# A nanobody interface with a bacterial glutaredoxin family protein

The target is a bacterial protein of the glutaredoxin family.

Target sequence: MQLQFILKLLHSGLMPDPRHVLLYTRKGCHLCEIVKESLVKLERRGLFRWQEVDVDADDQLRRQFTDEVPVVFIDGRKAFKYRMDEREFLRKLAI

Starting nanobody (VHH) sequence: EVQLVESGGGLVQAGGSLRLSCVASGITDGFEPVAWYRQPPGNERDWVATIVSSYTFYADSVKGRFTVSRDNAKNTLYLQMNSLEPEDTATYYCWDNDNEIWGQGTLVTVSS

Modelled complex:
């Protein structure tokens, strides 16, 4: 069961929409896989949904982000680069 | 300095459409206005849509009704809003992650 905040929303009979998380990745990126494993584990809490963007699958992204992965965005705002602390991630989801 | 200016807001009847623009000026380094947000009266600022290159992402409340797009030659981010509802009434803002700045906002009022 999630944080006390979530319990209050369930008591009201309404859940907020899950937050939207984007992960910029590339194949062969060790740090990307670490962040992905964290997101897979944490998504079971139902607080967010996430999607992966492979920067090598798009020429424009490849030019813009060649050496800057992984990057994590929460609701369109950059939240982490390279490493993602799980406790801090959950804290940023709550605000 | 980099500045973002939103425009295109106004009063519209429910079911109507508006197109918002976010124009960036003063670009001296990287610039990417990638997201639209909105702040309903008396409420917090909510995420609306994100565009990353050719990928677009939408909040569930606007999916199918709003379309985000970008004209890189004009440094302009667009939000096409169709089938507007009174609940879409808000001040709409764009956000630039590279410079970590907000625009001043443009007010959209949807009357029933």

The site on the target spans strand residues (His20, Leu22, Tyr24, Arg49, Gln51, Val53, Phe73, Arg77, Lys78), helical residues (Gln60, Leu61, Gln64, Phe65) and loop residues (Asp58, Asp75, Gly76). Numbering runs sequentially along each chain and follows no antibody scheme.

All structures and binding outcomes here are computed rather than measured. Each design applies one or two swaps to the best nanobody design so far and is compared with it.

## CDR2 and the flanking loops

Design 1 combines Pro33Ala and Phe57Tyr. Pro33 has no steady target contact, while Phe57 rests on the target's His20, Leu22 and Gln51. According to the structural model, the pair greatly decreases binding. No reliable pose emerges, so contacts cannot show which swap is responsible.

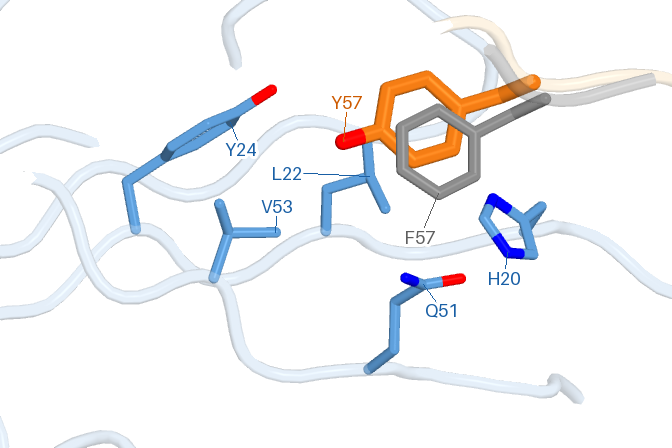
Phe57Tyr beside target His20, Leu22 and Tyr24, with the old side chain gray, the new one orange and target residues blue. Here and below, any dashes link polar atoms that lie close in one sampled model; the text follows the consensus of the predictions, so the two can differ.

Design 2 makes Thr50Ile and Ser54Ala. Thr50 grazes target Gly76, and Ser54 hydrogen-bonds to target Asp58. Carrying both, the nanobody is predicted to bind far more weakly than the best design so far. Its placement is uncertain; the missing hydroxyl at 54 or the added bulk at 50 could be the cause.

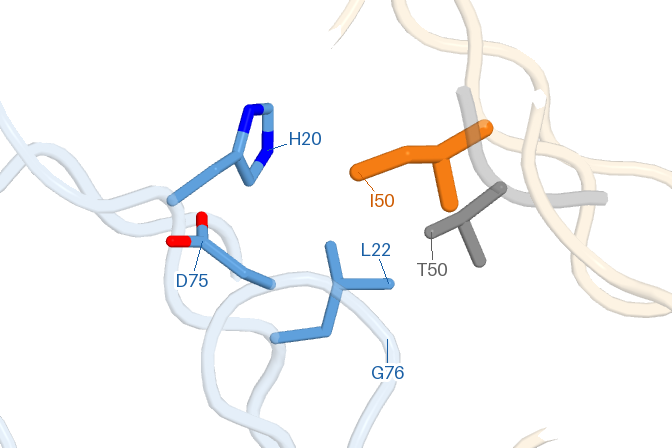
Thr50Ile near target His20, Leu22, Asp75 and Gly76.

Design 3 pairs Val52Phe with Ser53Thr. Val52 lies against target Tyr24 and Leu61; Ser53 hydrogen-bonds to target Asp58 and Gln60 and touches Leu61. The modeling suggests that these swaps loosen binding sharply. It yields no dependable complex, perhaps because both enlarge side chains close to the target's helix.

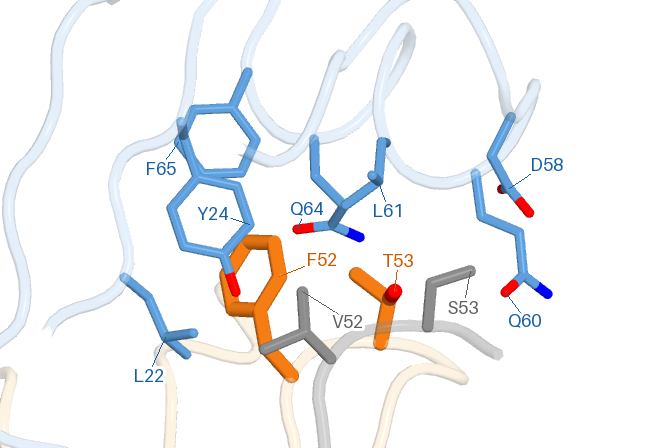
Val52Phe and Ser53Thr near target Tyr24, Asp58, Gln60 and Leu61.

Design 4 introduces Ser53Asn and Asn97Phe. Ser53 bonds to target Asp58 and Gln60, while Asn97, in CDR3, touches target Phe73 and hydrogen-bonds to the backbone of Gly76 and Lys78. Here predicted binding falls steeply. The pose is unresolved. A phenyl ring cannot replace an amide's hydrogen bonds, although either swap may contribute.

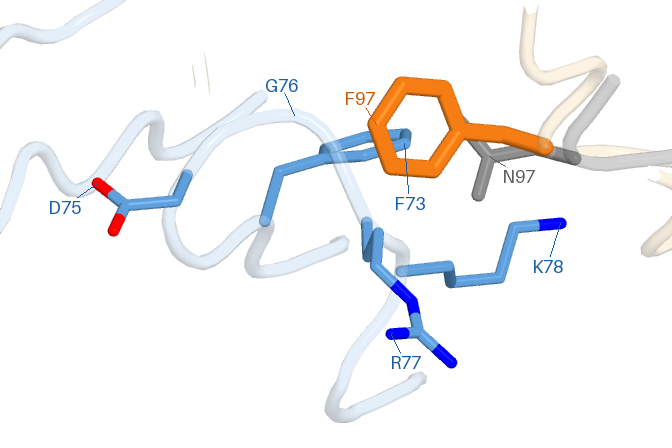
Asn97Phe, overlaid on the earlier design's pose, near target Phe73, Gly76 and Lys78.

Design 5 carries Ser53Pro and Tyr55Glu. Ser53 meets target Asp58, Gln60 and Leu61, and Tyr55 covers target Val53, Asp58 and Leu61. The computed direction for binding is strongly downward, with no credible pose. Proline may distort the loop, and glutamate could be repelled by target Asp58.

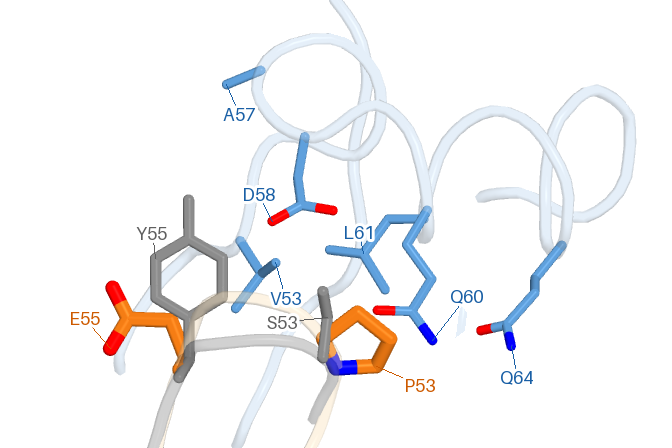
Ser53Pro and Tyr55Glu, overlaid on the earlier design's pose, near target Val53, Asp58 and Leu61.

Design 6 makes Tyr58Asp and Trp95Gln. The backbone of Tyr58 hydrogen-bonds to target Arg49, and Trp95 leans on target Arg77. According to the model, binding decreases greatly, and the nanobody cannot be placed reliably. Aromatic rings make good partners for arginine, so losing the tryptophan is a plausible but unisolated cause.

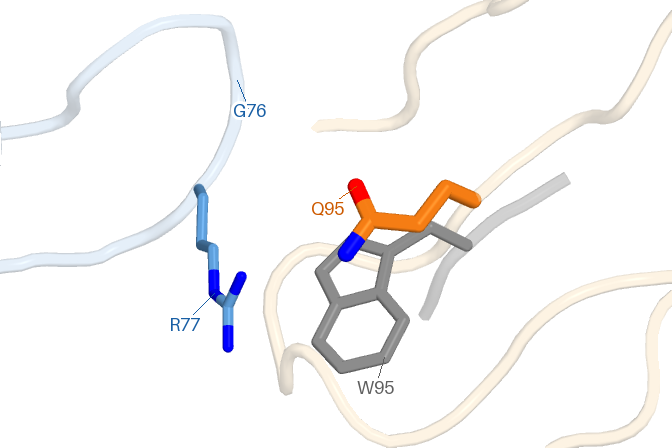
Trp95Gln beside target Gly76 and Arg77.

Design 7 combines Ser54Gly and Phe57Arg. Ser54 bonds to target Asp58, and Phe57 covers target His20, Leu22 and Gln51. With these swaps, the nanobody is expected to be a much weaker binder. No clear pose results. Glycine removes the hydroxyl, and arginine brings charge to a partly nonpolar patch; either might matter.

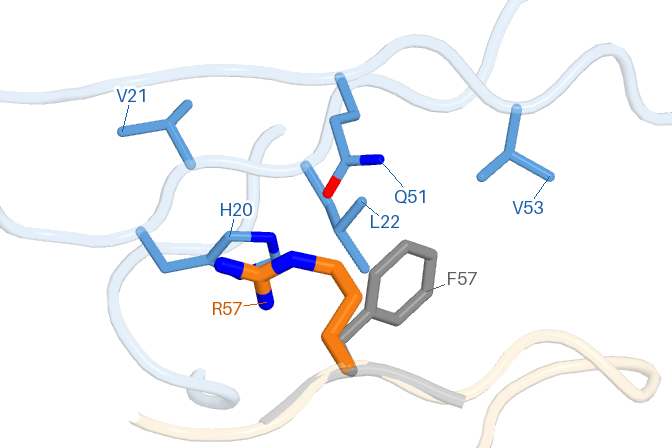
Phe57Arg, overlaid on the earlier design's pose, near target His20, Leu22 and Gln51.

## The Gly76 turn and the Leu61 helix

Design 8 changes only Asn97Ser. Asn97 touches target Phe73 and bonds to the backbone of Gly76 and Lys78. The modeling suggests that this swap loosens binding severely, leaving no trustworthy pose. Serine is also polar, but is probably too short and has too few bonding groups to bridge the target backbone as the amide does.

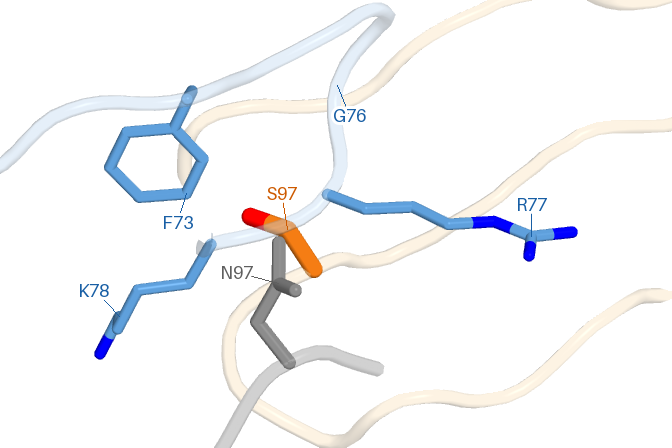
Asn97Ser near target Phe73, Gly76, Arg77 and Lys78.

Design 9 makes Tyr55Arg, replacing the ring that lies over target Val53, Asp58 and Leu61. Here the swap greatly lowers predicted binding, and no convincing complex forms. Although arginine could pair with target Asp58, a flexible, charged chain probably covers the neighboring valine and leucine poorly.

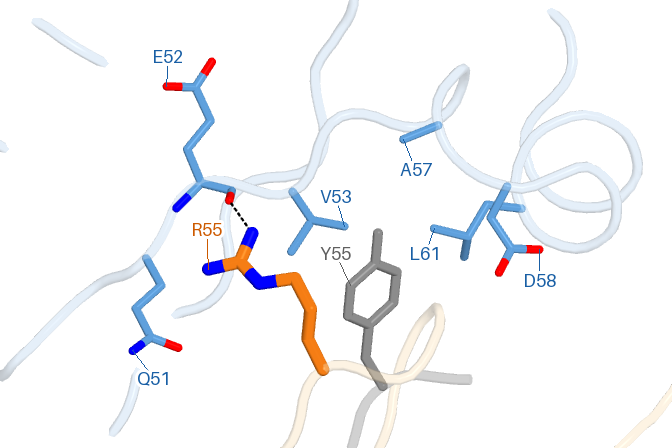
Tyr55Arg near target Val53, Asp58 and Leu61.

Design 10 makes Ser53Ala. The serine hydrogen-bonds to target Asp58 and Gln60 and contacts Gln60 and Leu61. The computed direction for binding is upward, and the swap is carried forward. Alanine gives up those hydrogen bonds and sits against target Leu61. A small nonpolar group may suit this spot better than a hydroxyl, which must shed water to bind.

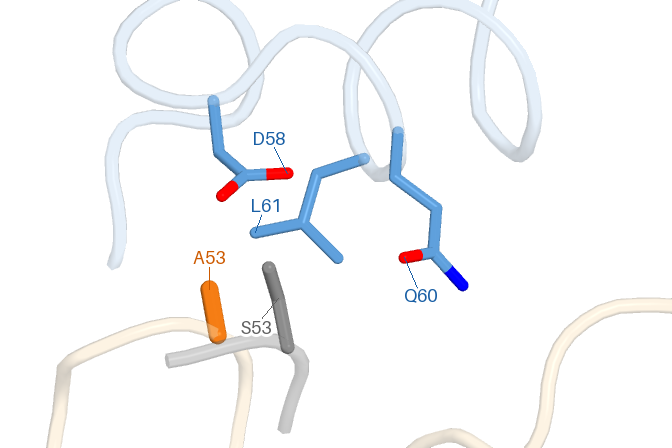
Ser53Ala near target Asp58, Gln60 and Leu61.

## The Gln64 edge and the strand face

Design 11 adds Glu32Asp and Val52Ile to the Ala53 design. Glu32 skims target Gln64, and Val52 contacts target Tyr24 and Leu61. According to the structural model, the pair decreases binding. Asp32 remains marginal, while Ile52 meets target Tyr24, Phe65 and Phe73 and leaves Leu61. Binder Asn97 loses target Phe73, though other contacts appear, including a hydrogen bond from binder Ser61 to target Asp17. These mixed changes do not clearly explain the decline.

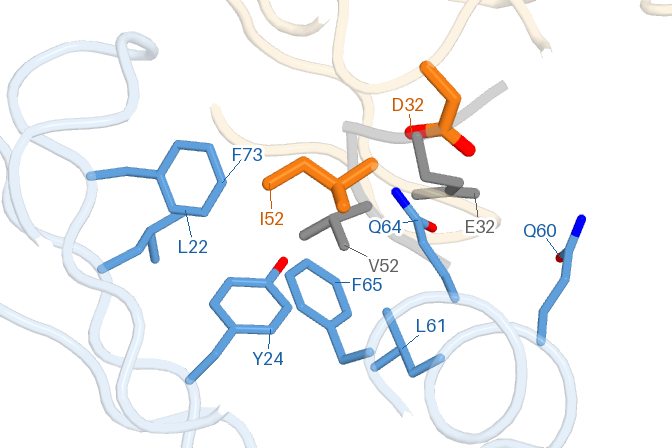
Val52Ile and Glu32Asp near target Tyr24, Gln64, Phe65 and Phe73.

Design 12 makes Asp98Phe in CDR3, where the aspartate only brushes target Gln64. Carrying it, the nanobody is predicted to bind far more weakly, with no settled pose. So faint a contact does not account for the loss; the aspartate may instead help shape its loop.

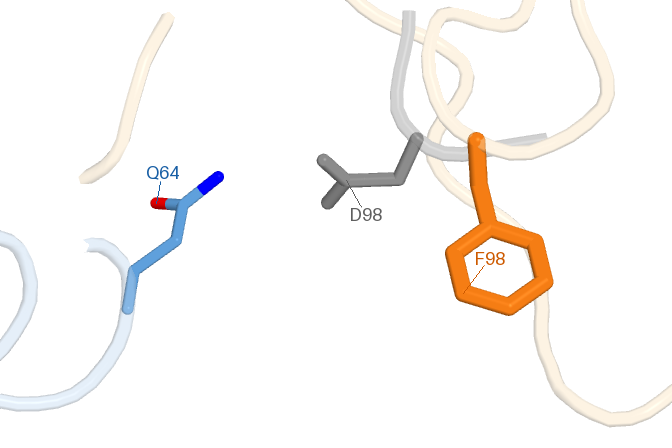
Asp98Phe beside target Gln64.

Design 13 makes Tyr55Gln. In the best design so far, Tyr55 rests on target Val53. The modeled complex suggests that the swap loosens binding. Glutamine only grazes target Val53 and Leu61, and binder Val52 loses its contact with that leucine. The narrower polar side chain seems to cover this surface less well than a ring.

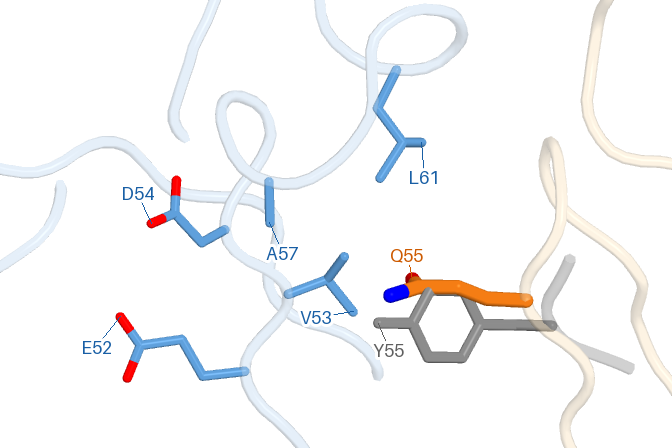
Tyr55Gln near target Val53, Ala57 and Leu61.

Design 14 combines Tyr55Gly and Phe57Tyr. Both original rings contact target Val53, and Phe57 also covers target His20, Leu22 and Gln51. Here predicted binding drops sharply, and the pose is indeterminate. Removing the whole side chain at 55 is a plausible cause, but the swaps are not separated.

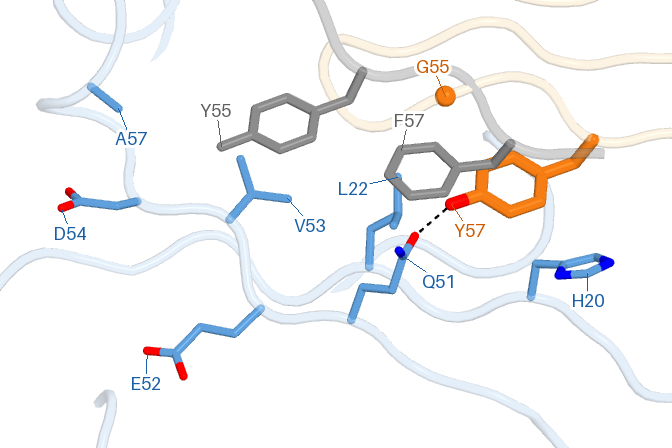
Phe57Tyr and Tyr55Gly near target His20, Leu22, Gln51 and Val53.

Design 15 pairs Ala35Ser with Tyr55Gln. Ala35 lies at the edge of contact with target Gly76, and Tyr55 rests on target Val53. Computed binding stays about level, and the Ala53 design remains the reference. Both new residues touch these partners only faintly, while binder Ser61 gains a hydrogen bond to target Asp17. Comparison with design 13 suggests that Ser35 offsets the cost of Gln55, though its own contact does not show how.

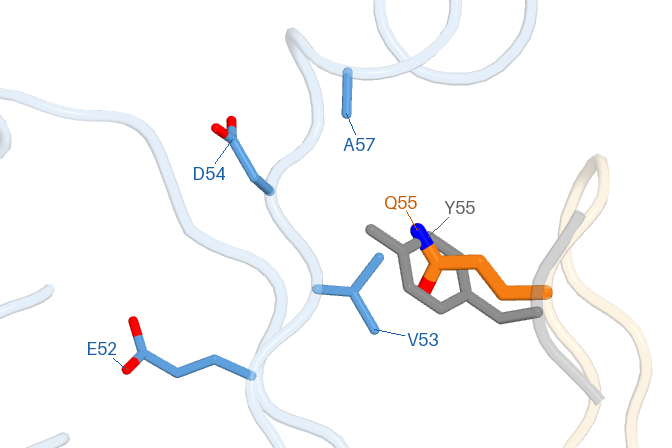
Tyr55Gln near target Glu52, Val53, Asp54 and Ala57.

## CDR1 and CDR2 around Tyr24 and Gln64

Design 16 combines Glu32Asp and Phe57Tyr. Glu32 skims target Gln64, and Phe57 covers target His20, Leu22, Gln51 and Val53. According to the structural model, the pair increases binding, and both swaps are kept. Tyr57 stays on target Leu22 and hydrogen-bonds to Tyr24, while the Asp32 backbone bonds to target Gln64. Binder Pro33 gains target Gln64 and Lys78, and binder Trp47 gains Gly76; binder Val52, Tyr55 and Asn97 lose target Leu61, Val53 and Phe73, respectively. The new hydrogen bonds may outweigh the lost packing. Each swap has also appeared in designs predicted to be weaker, so neither earns the credit alone.

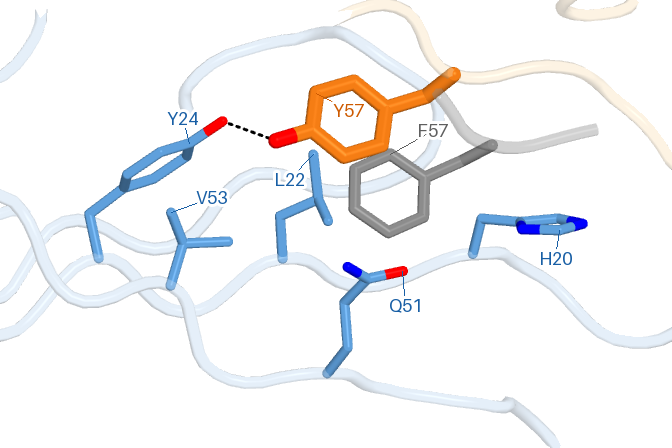
Phe57Tyr near target His20, Leu22, Tyr24 and Gln51.

Design 17 makes Ala35Thr and Tyr57Phe. Ala35 grazes target Gly76, while Tyr57 touches target Leu22 and bonds to Tyr24. Carrying both, the nanobody is probably a weaker binder than the best design so far. Thr35 presses on target Gly76 and the pose shifts: Phe57 resumes its earlier contacts, and the other packing gains and losses of design 16 reverse. The hydroxyl at 57 may help hold that design's orientation, though Thr35 could also disturb it.

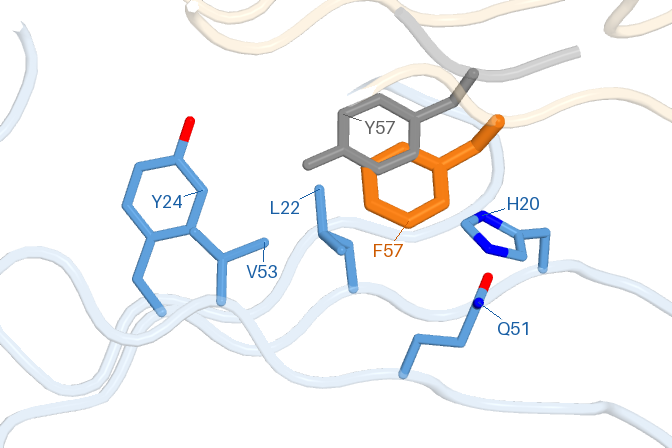
Tyr57Phe near target His20, Leu22, Tyr24 and Val53.

Design 18 makes Ala53Ser, where alanine now nestles against target Gln60 and Leu61. The modeled complex suggests that the swap loosens binding. Serine hydrogen-bonds to target Gln60 but loses Leu61, and binder Pro33 loses target Gln64. As in design 10, nonpolar contact appears more useful here than a side-chain hydrogen bond.

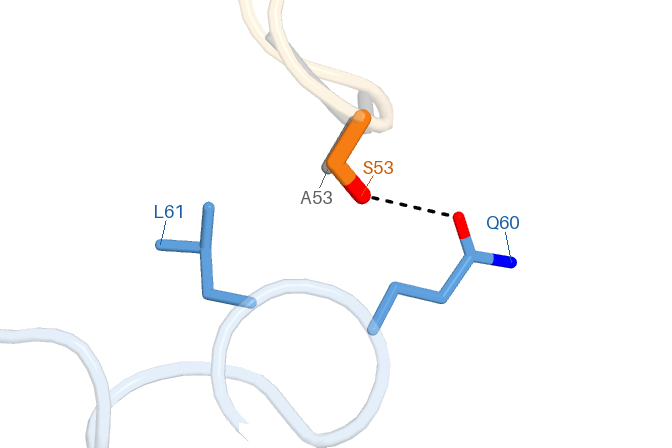
Ala53Ser beside target Gln60 and Leu61.

Design 19 pairs Pro33Ser with Val52Ile. Pro33 contacts target Gln64, Phe73 and Lys78, and Val52 contacts target Tyr24 and Phe65. Here the pair raises predicted binding, and both swaps are kept. Ser33 hydrogen-bonds to target Gln64, as does the backbone of binder Ala53, while Ile52 extends its packing to target Phe73. Binder Tyr57 gains target Gln51 and binder Asn97 gains Arg77, though binder Trp47 loses Gly76. Isoleucine may fill space that proline vacates, which would fit design 11, where proline remains, but neither swap is tested alone.

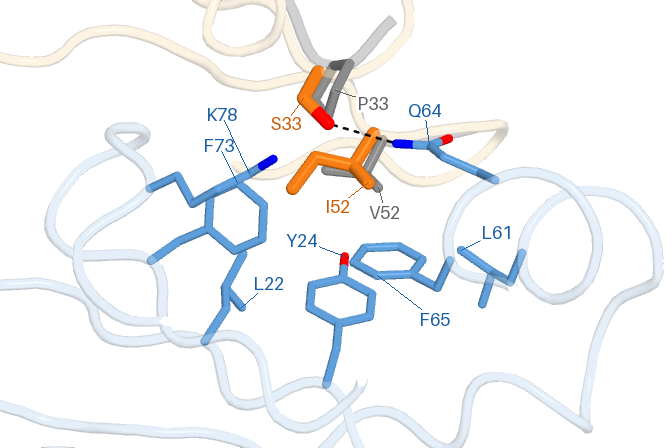
Val52Ile and Pro33Ser near target Tyr24, Gln64, Phe65 and Phe73.

## The whole interface

Design 19 is the best overall, carrying Glu32Asp, Pro33Ser, Val52Ile, Ser53Ala and Phe57Tyr. It is predicted to bind far better than the starting nanobody, and its interface is modeled with confidence.

Final sequence: EVQLVESGGGLVQAGGSLRLSCVASGITDGFDSVAWYRQPPGNERDWVATIIASYTYYADSVKGRFTVSRDNAKNTLYLQMNSLEPEDTATYYCWDNDNEIWGQGTLVTVSS

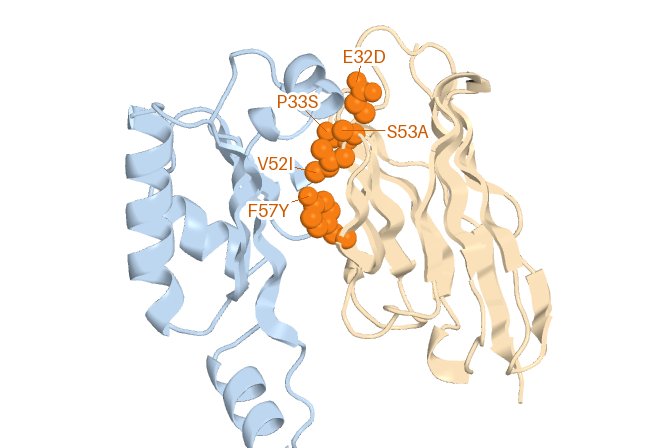
The final complex, with the target pale blue, the nanobody pale orange and side chains that differ from the start as orange spheres.

The predictions favor a compact, largely nonpolar CDR2. Alanine at binder position 53, against target Gln60 and Leu61, has the clearest support, and tyrosine at 55 covers target Asp58 and Leu61. Other preferences hold only in combination: isoleucine at 52 against target Tyr24, Phe65 and Phe73, tyrosine at 57 bonding to target Tyr24, and Asp32 and Ser33 facing target Gln64.

Across the site, the predictions favor keeping binder Asn97 for its bonds to the target's Gly76 and Lys78 backbone. The final model also retains binder Tyr37 and Trp95 against target Arg77, binder Trp47 on target His20 and Asp75, and a salt bridge from binder Asp60 to target Arg49.

Single swaps argue against serine at binder position 53 or 97, phenylalanine at 98, and arginine or unaccompanied glutamine at 55. Paired swaps suggest, less certainly, avoiding larger residues at 53, a bulky ring at 52, charge at 57, and the loss of Ser54 or Trp95.